Student: The target is a DUF1330 domain-containing protein from Burkholderiales, possibly just one domain of it. Its sequence: MTAYIVCLIDVTDPDGYSKYVELAGPAVQKNGGRFLARGSEVEALEGACRPGRVVIAAFDDMEAARRSYRSPEYQRARTYRIGAASFQAILVSGS

The starting binder is an antibody Fv: VH: QVQLVESGGGLVKPGGSLRLSCAASGFTLSTRRMTWIRQAPGQGLEWVSYINAKGNKKYYADSVKGRFTISRDNAKNSLFLQMNSLRVEDTAVYYCARYNSGPPGLVWGQGTTVTVSS VL: DIQMTQSPSSLSASVGDRVTITCRASQSVYLSLNWYQQKPGKAPKLLIYAADDLDSGVPSRFSGSGSGTDFTLTISSLQPEDFATYYCQQLSDNSPGTFGQGTRLEIK

Co-folded model of the target and the binder:
Amino acid sequence: MTAYIVCLIDVTDPDGYSKYVELAGPAVQKNGGRFLARGSEVEALEGACRPGRVVIAAFDDMEAARRSYRSPEYQRARTYRIGAASFQAILVSGS
Amino acid sequence: QVQLVESGGGLVKPGGSLRLSCAASGFTLSTRRMTWIRQAPGQGLEWVSYINAKGNKKYYADSVKGRFTISRDNAKNSLFLQMNSLRVEDTAVYYCARYNSGPPGLVWGQGTTVTVSS
Amino acid sequence: DIQMTQSPSSLSASVGDRVTITCRASQSVYLSLNWYQQKPGKAPKLLIYAADDLDSGVPSRFSGSGSGTDFTLTISSLQPEDFATYYCQQLSDNSPGTFGQGTRLEIK
């Protein structure tokens, strides 16, 4: 069952955040992730959710997504974004 | 030369109020998440309040919720903590702190002392 | 919230000793763990970020290790200026993060 990691992001320090992007992209792809969306062209259709950037990455299954998120490569990259953005990520199983 | 300078501490009776200020220099406050952290005499560090860069999301520790209000004035490059209904257990050194990115962590001011005593 | 527990709460050691302080998280924080040093009357100072990366200017006798829930700060050869209280902190994108209760290091 394909799985997805969905990230809702508000960047506050673009220079610091760019270091995360530089490291995170390769880390996700090395661990089997495929980016479906990485854009800042985001439109709120309903409700209070108004992220400036949305990322969607697809994985072969839930465990593959967990391994990617937990990987040393990704977790090192992640440390660079903590001070540079507010960042919410969820993992969801596809149909 | 990033600097954070707290002011507004002092002695106050229980039930009283104080307003702490934090003047930032060497960076633009509006780009950074900010926090207040306190340390009671002989105790550890306790997070008190947090405000995001935009200023539209504010969080408080349960021990101060409803009594303390965090705010920022980006034009004055300043952060504030309004403390009402003060209690003896609010006695502490209060630190203003800025979140860093790459490397992640906090940059701290020198602190201002609040003493709540009858 | 994620609880951070440090051990020991205090210790005494001699100059030249190897000192180890531990920090345990109530749930995985992966690599998102900082260590701070605080000397009396001073604000805390960042020593280590991302579990094991030394901040600029920090002496190489300091090292960090661990991931997930269990983390260690080590001072390989204790110096007189290392007398301080040490705190771990977990980090979060959307909240201030939480601190351990501290470990006071006293020089014999």
């Amino acid at each position: 069952m394909t799985a997805y990691i969905v990230c809702l992001i508000d960047v506050t320090d673009p220079d610091g955040y760019s270091k995360y992007v530089e490291l995170a992209g390769p880390a996700v792809q090395k661990n089997g992730g495929r980016f479906l969306a990485r854009g800042s062209e985001v439109e709120a259709l309903e409700g209070a959710c108004r992220p400036g950037r949305v990322v969607i990455a697809a994985f072969d299954d839930m465990e593959a997504a967990r391994r990617s998120y937990r990987s040393p490569e990704y977790q090192r990259a992640r440390t660079y974004r903590i001070g540079a953005a507010s960042f919410q990520a969820i993992l969801v199983s596809g149909s | 030369q990033v600097q954070l300078v707290e002011s507004g501490g002092g002695l106050v009776k229980p039930g009283g109020s104080l307003r702490l200020s934090c003047a930032a220099s060497g960076f633009t406050l509006s780009t950074r998440r900010m926090t207040w952290i306190r340390q009671a005499p002989g105790q550890g560090l306790e997070w008190v309040s947090y405000i995001n860069a935009k200023g539209n999301k504010k969080y408080y520790a349960d021990s101060v919720k409803g009594r303390f209000t965090i705010s920022r004035d980006n034009a004055k490059n300043s952060l504030f903590l309004q403390m009402n209904s003060l209690r003896v257990e609010d006695t502490a050194v209060y630190y203003c702190a800025r979140y860093n990115s790459g490397p992640p962590g906090l940059v701290w001011g020198q602190g201002t002392t609040v003493t709540v005593s009858s | 919230d994620i609880q951070m527990t440090q051990s020991p709460s205090s210790l005494s050691a001699s100059v030249g000793d190897r000192v180890t302080i531990t920090c345990r998280a109530s749930q995985s924080v992966y690599l998102s763990l900082n260590w701070y040093q605080q000397k009396p009357g001073k604000a805390p100072k960042l020593l280590i970020y991302a579990a094991d990366d030394l901040d600029s200017g920090v002496p190489s006798r300091f090292s960090g290790s661990g991931s997930g829930t269990d983390f260690t700060l080590t001072i390989s050869s204790l110096q007189p200026e290392d007398f301080a209280t040490y705190y771990c902190q977990q980090l979060s994108d959307n909240s201030p993060g939480t601190f351990g209760q501290g470990t006071r290091l006293e020089i014999k």

Where is the site?

Tutor: It spans the helical stretch from Tyr69 to Ile82, the loop and strand that follow, and a patch around Asp13. Binder residues take H: or L: for the heavy or light chain, numbered sequentially along each, and target residues have no prefix. Every structure and binding change here is a computational prediction, not an observation. Each round is compared with the template, the best design so far.

Student: Does L: aspartate 53 to glutamate make this a weaker predicted binder?

Tutor: No, it is predicted to be stronger. Both side chains form a salt bridge from CDR-L2 to Arg76, so the longer one may simply reach it more comfortably. A backbone hydrogen bond from H:Thr31 to Thr12 also appears. The template now carries L:Glu53.

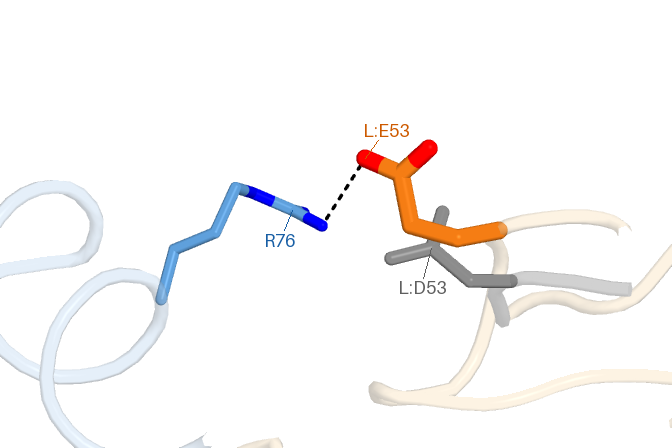
L: aspartate 53 to glutamate beside Arg76, with the old side chain gray, the new one orange and target residues blue. Only one of the repeated predictions is pictured each time, with dashes for its possible hydrogen bonds; a bond that most other predictions lack is treated as absent in the text.

Student: How does H: arginine 33 to serine compare with the template?

Tutor: Its predicted affinity is a close match. The CDR-H1 arginine hydrogen-bonds to the Ile82 backbone, whereas serine only grazes Gly83. H:Ser101 loses some packing too, but H:Tyr99 settles against Ile82 and L:Asp93 bonds to the Gly83 backbone, which may compensate. The arginine stays.

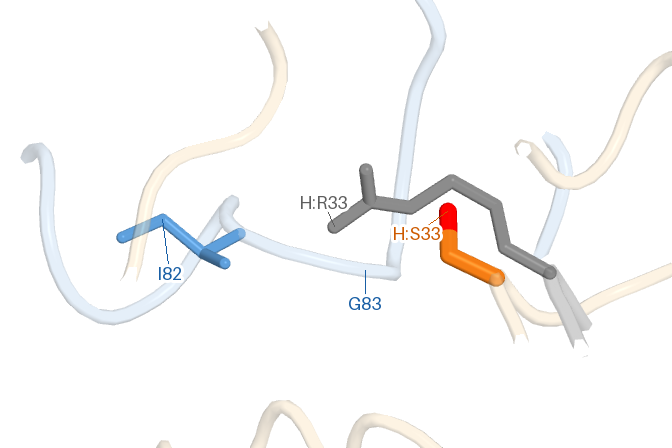
H: arginine 33 to serine, with Ile82 and Gly83.

Student: Rate L: tyrosine 30 to lysine as a modification.

Tutor: Very harmful, by prediction. The CDR-L1 tyrosine lies against Tyr69, Arg70 and Gln75. With lysine there is no reliable pose, so I can't describe new contacts. Trading a broad ring for a positive charge near the target's arginines is a plausible cause.

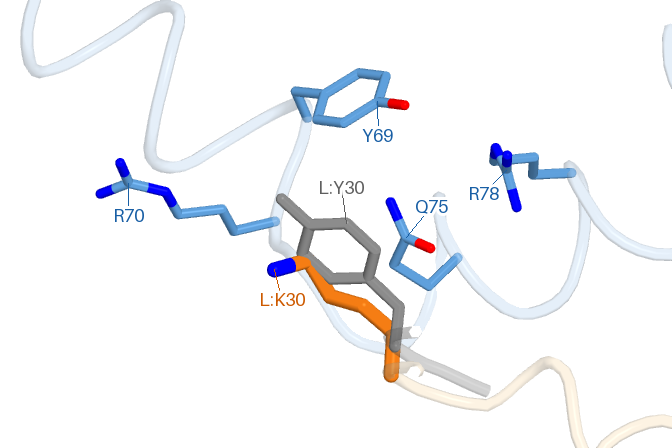
L: tyrosine 30 to lysine, with Tyr69, Arg70, Gln75 and Arg78.

Student: What happens to binding with L: leucine 91 to tryptophan?

Tutor: It is expected to drop sharply. Both residues press on Ile82 from CDR-L3, but with tryptophan the hydrogen bonds from L:Asn94 to Phe87 and H:Thr31 to Thr12 vanish, as does the packing of H:Ser101 on Gly83. The large ring probably pushes the surfaces out of register.

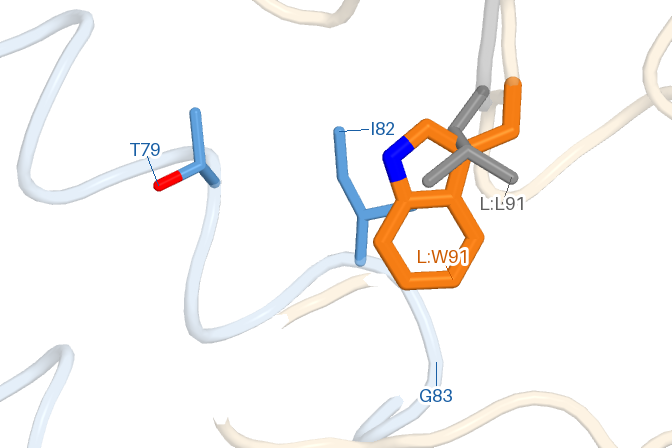
L: leucine 91 to tryptophan, with Thr79, Ile82 and Gly83.

Student: Would L: leucine 31 to isoleucine weaken the modelled binding?

Tutor: No, it is predicted to be equivalent. This CDR-L1 leucine rests on Gln75 and Arg76, and isoleucine does the same while also touching Thr79. Similar size and hydrophobicity seem to matter more than the added contact. The template keeps leucine.

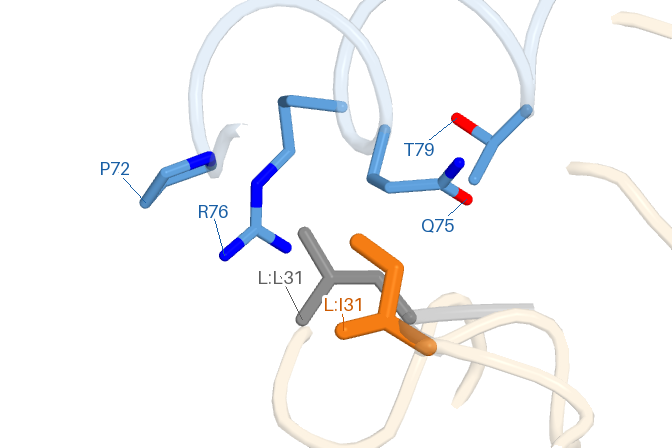
L: leucine 31 to isoleucine, with Pro72, Gln75, Arg76 and Thr79.

Student: How does H: proline 104 to serine measure up?

Tutor: It falls far short in computed affinity. The CDR-H3 proline sits on Thr79, while serine makes no lasting contact. The loop's other contacts shift: H:Pro103 takes up Thr79, H:Gly102 bonds to the Ile82 backbone, and H:Ser101 stops packing on Gly83 and Ala84. I infer that proline both supplies a nonpolar surface and holds the loop's shape.

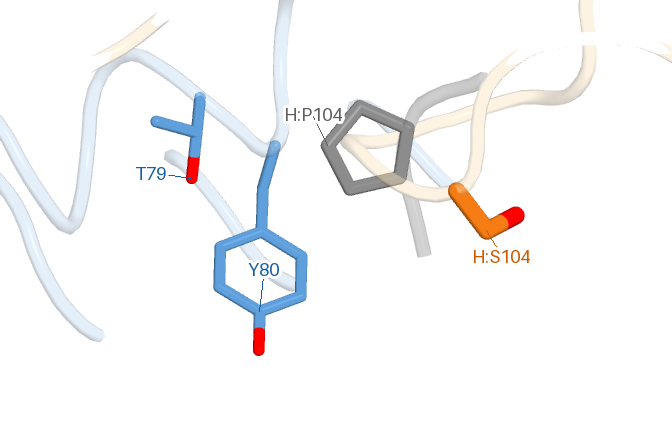
H: proline 104 to serine, with Thr79 and Tyr80.

Student: How would you rate H: serine 101 to tyrosine?

Tutor: Harmful to predicted binding. This CDR-H3 serine hydrogen-bonds to Asp13 and tucks against Gly83 and Ala84. Tyrosine keeps the bond and packs on Asp13, Gly16, Tyr80 and Ala84, but gives up Gly83, and the H:Thr31 bond to Thr12 goes. Despite the wider contact, the spot may suit a small residue better.

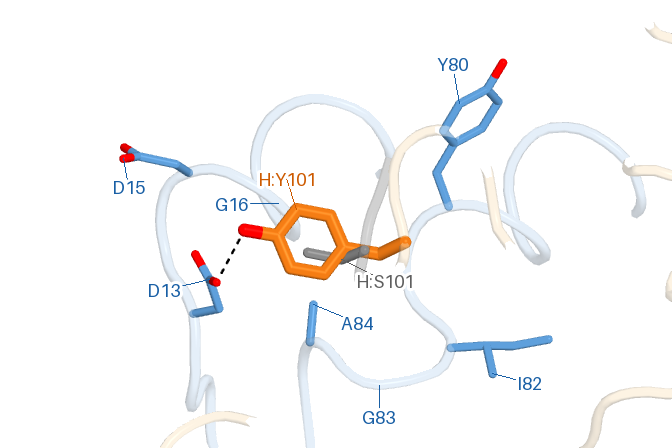
H: serine 101 to tyrosine, with Asp13, Gly16, Tyr80, Gly83 and Ala84.

Student: What does L: aspartate 93 to arginine do to binding?

Tutor: The prediction is that it goes down. In the template, this CDR-L3 aspartate forms salt bridges with Arg78 and Arg81 and packs on Ile82 and Phe87. Arginine forfeits these and puts a positive charge near Arg78. A new backbone hydrogen bond from L:Ser92 to Arg78 apparently can't offset swapping attraction for repulsion.

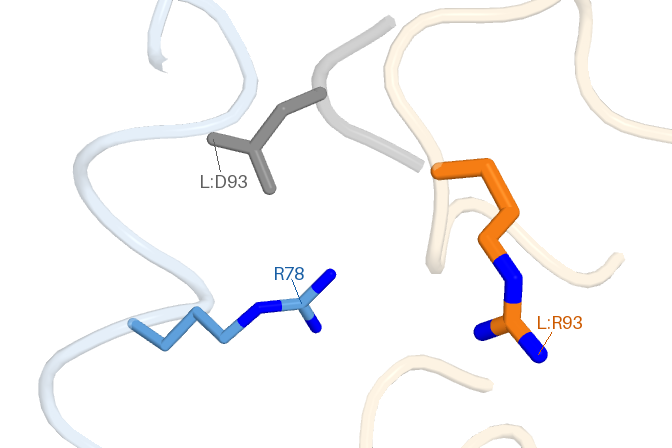
L: aspartate 93 to arginine near Arg78, with the old binder laid onto the new pose.

Student: Is the binder predicted to be weaker with L: leucine 31 to threonine?

Tutor: Yes, much weaker. Leucine covers Gln75 and Arg76, but the threonine variant can't be placed on the target with confidence. Since isoleucine is tolerated and is also beta-branched, threonine's smaller size and polar hydroxyl are the likelier problems.

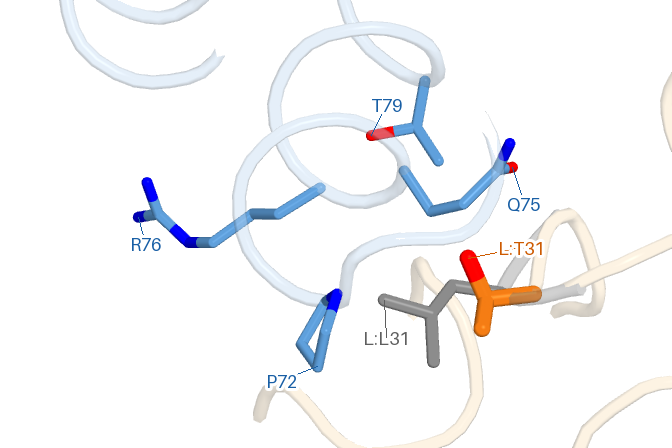
L: leucine 31 to threonine, with Pro72, Gln75, Arg76 and Thr79.

Student: And how does L: leucine 31 to phenylalanine compare?

Tutor: Its predicted affinity falls short of the template's. The ring keeps Gln75 and Arg76 and adds Pro72, but neighbouring L:Tyr30 loses Tyr69, and the hydrogen bonds to Thr12 and Phe87 disappear. Together, the substitutions here suggest a space sized for a medium aliphatic side chain.

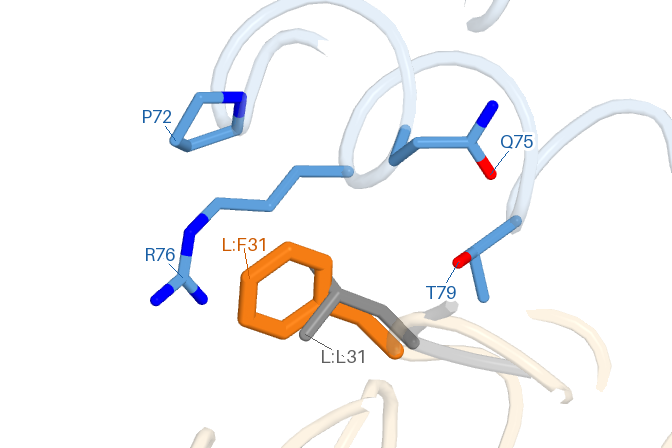
L: leucine 31 to phenylalanine, with Pro72, Gln75, Arg76 and Thr79.

Student: What is your rating of H: glycine 102 to proline?

Tutor: Beneficial, according to the prediction. Glycine, in CDR-H3, hardly reaches Tyr80, whereas proline packs on both Tyr80 and Asp15. Next door, H:Ser101 exchanges its Asp13 bond and Gly83 contact for packing and a hydrogen bond at Tyr80. L:Leu31 gains Pro72, and H:Thr31 loses its Thr12 bond. Filling a vacant spot with nonpolar surface probably helps, and H:Pro102 joins the template.

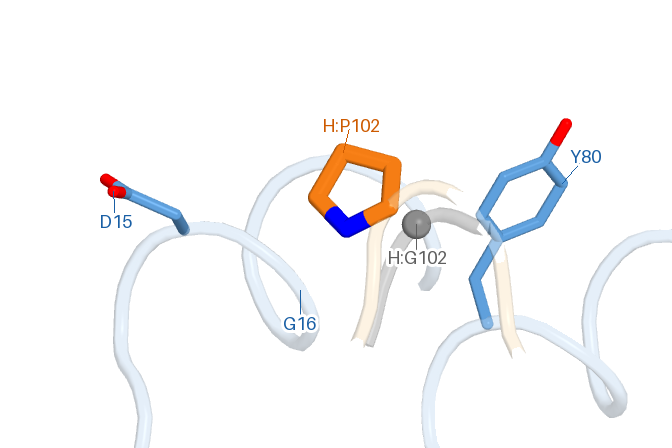
H: glycine 102 to proline, with Asp15, Gly16 and Tyr80.

Student: What happens with H: serine 101 to glutamine?

Tutor: Modelled binding goes down steeply. In this template, serine has a backbone hydrogen bond with Gly16, and both packs on Tyr80 and bonds to its backbone. Glutamine packs on Gly16 and Tyr80 and bonds to the backbones of Thr79 and Tyr80. The Gly16 bond is gone, but the contacts hardly explain so large a drop. As with tyrosine, size may be the trouble.

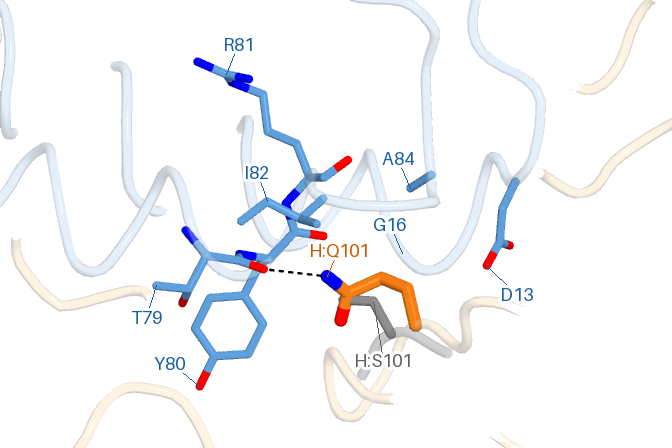
H: serine 101 to glutamine, with Asp13, Gly16, Thr79 and Tyr80.

Student: Does H: threonine 31 to glutamine give a weaker predicted binder?

Tutor: No, just an equivalent one in the model. This CDR-H1 threonine only brushes Thr12 and Asp13, and glutamine only brushes Thr12. Neither side chain seems to contribute much, and threonine stays.

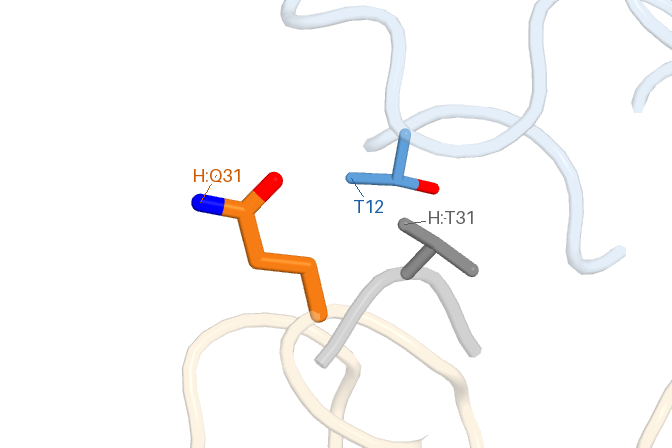
H: threonine 31 to glutamine, with Thr12.

Student: Where does L: tyrosine 49 to asparagine stand against the template?

Tutor: About level in predicted affinity. This framework tyrosine packs on Tyr80, which asparagine scarcely touches, and L:Leu31 loses Pro72. However, L:Glu53 gains a hydrogen bond to Tyr80, perhaps making up the difference. The template is unchanged.

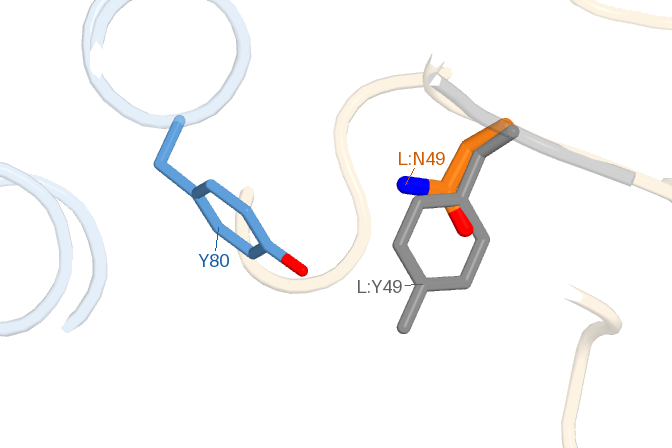
L: tyrosine 49 to asparagine, with Tyr80.

Student: Rate H: proline 104 to alanine.

Tutor: Harmful, the prediction says. Proline now lies on both Thr79 and Tyr80, and alanine holds only Thr79. L:Leu31 loses Pro72, though the H:Thr31 bond to Thr12 and the H:Ser101 contact with Gly83 return. A methyl group seems to replace only part of the ring.

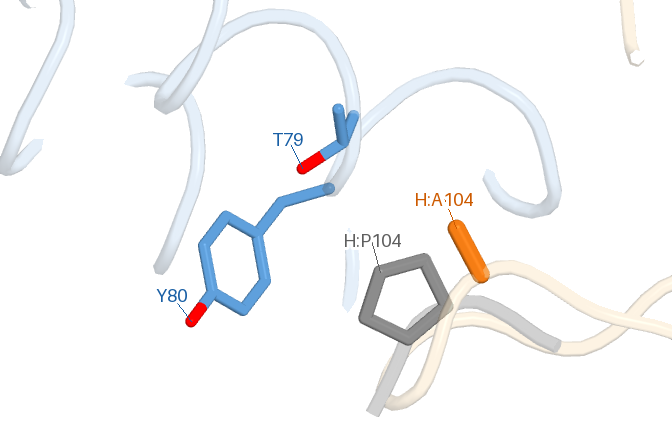
H: proline 104 to alanine, with Thr79 and Tyr80.

Student: What becomes of binding with H: proline 104 to glycine?

Tutor: It is expected to fall a long way. Glycine keeps no stable hold on Thr79 or Tyr80, H:Ser101 stops packing on Tyr80, and L:Leu31 leaves Pro72. Serine and glycine both lose Thr79 and fare very poorly, while alanine retains it and suffers less. That points to nonpolar packing here, perhaps aided by proline's rigidity.

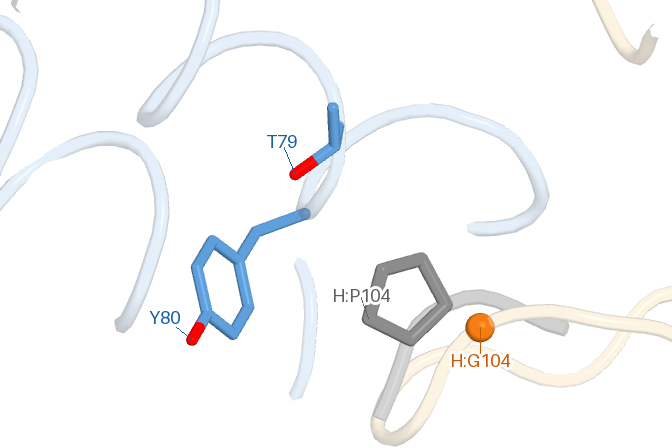
H: proline 104 to glycine, with Thr79 and Tyr80.

Student: Would L: alanine 50 to glutamate weaken predicted binding?

Tutor: Yes, the predicted loss is large. The CDR-L2 alanine fits against Thr79, and glutamate yields no trustworthy pose. Although Arg76 is nearby, I suspect this spot is too tight for a long, charged side chain.

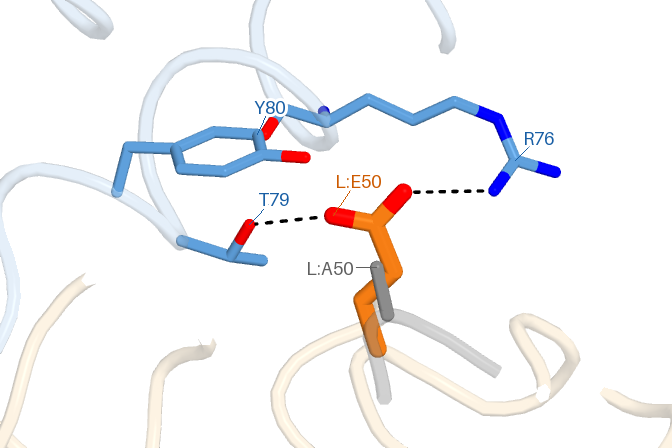
L: alanine 50 to glutamate, with Arg76, Thr79 and Tyr80.

Student: How does H: proline 102 to leucine compare?

Tutor: It outperforms the template in predicted affinity. Leucine keeps Asp15 and Tyr80 and extends to Gly16 and Lys19. H:Ser101 gives up its Tyr80 contacts and regains Asp13 and Gly83, H:Arg33 bonds to the Ile82 backbone again, and L:Leu31 loses Pro72. The progression from glycine through proline to leucine suggests that nonpolar bulk counts here more than rigidity. H:Leu102 is carried forward.

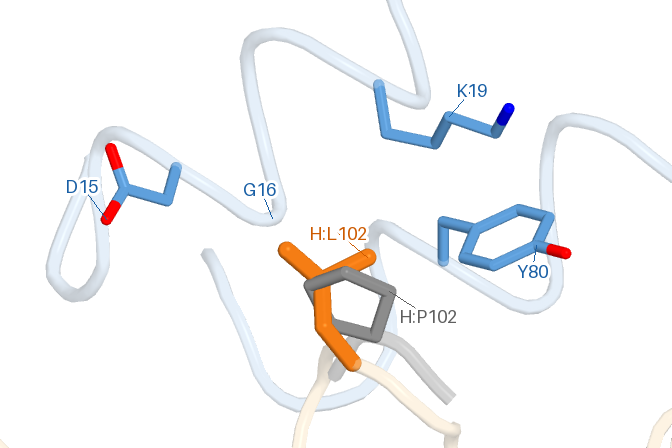
H: proline 102 to leucine, with Asp15, Gly16, Lys19 and Tyr80.

Student: Which design is best overall?

Tutor: The one combining L: aspartate 53 to glutamate with H: glycine 102 to leucine. It is predicted to bind far better than the start, with a confidently modelled interface. Its sequence: VH: QVQLVESGGGLVKPGGSLRLSCAASGFTLSTRRMTWIRQAPGQGLEWVSYINAKGNKKYYADSVKGRFTISRDNAKNSLFLQMNSLRVEDTAVYYCARYNSLPPGLVWGQGTTVTVSS VL: DIQMTQSPSSLSASVGDRVTITCRASQSVYLSLNWYQQKPGKAPKLLIYAADELDSGVPSRFSGSGSGTDFTLTISSLQPEDFATYYCQQLSDNSPGTFGQGTRLEIK

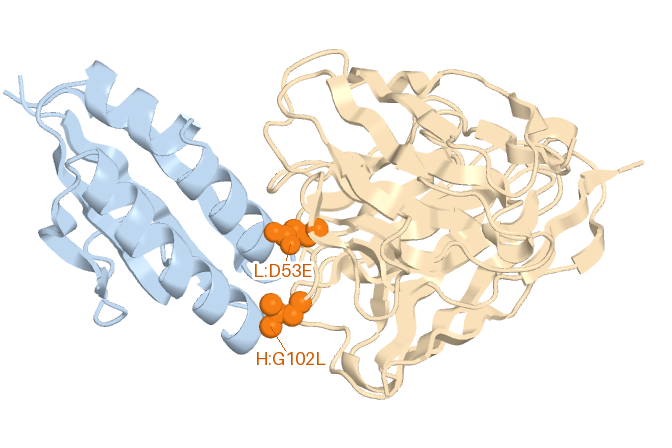
The whole final complex, with the target pale blue, the binder pale orange and side chains that differ from the start as orange spheres.

Student: So what does this target want from a binder?

Tutor: The predictions favor acidic partners for its arginines: L:Glu53 alongside L:Asp52 at Arg76, and L:Asp93 at Arg78 and Arg81. They also favor well-fitted packing along that helical stretch, with an aromatic ring at L:Tyr30, medium aliphatic side chains at L:Leu31 and L:Leu91, a small one at L:Ala50, and proline at H:Pro104. In CDR-H3, small H:Ser101 suits the space by Asp13 and Gly83, while hydrophobic H:Leu102 spans Asp15, Gly16, Lys19 and Tyr80. H:Thr31, H:Arg33 and L:Tyr49 each tolerate the substitution tried.

The predictions argue against positive charge in place of L:Tyr30 or L:Asp93, extra bulk at L:Leu31, L:Leu91, L:Ala50 or H:Ser101, and smaller or more polar replacements for L:Leu31 or H:Pro104. Added contacts alone are a poor guide, so favor a side chain that fills its space and leaves the rest of the interface well seated.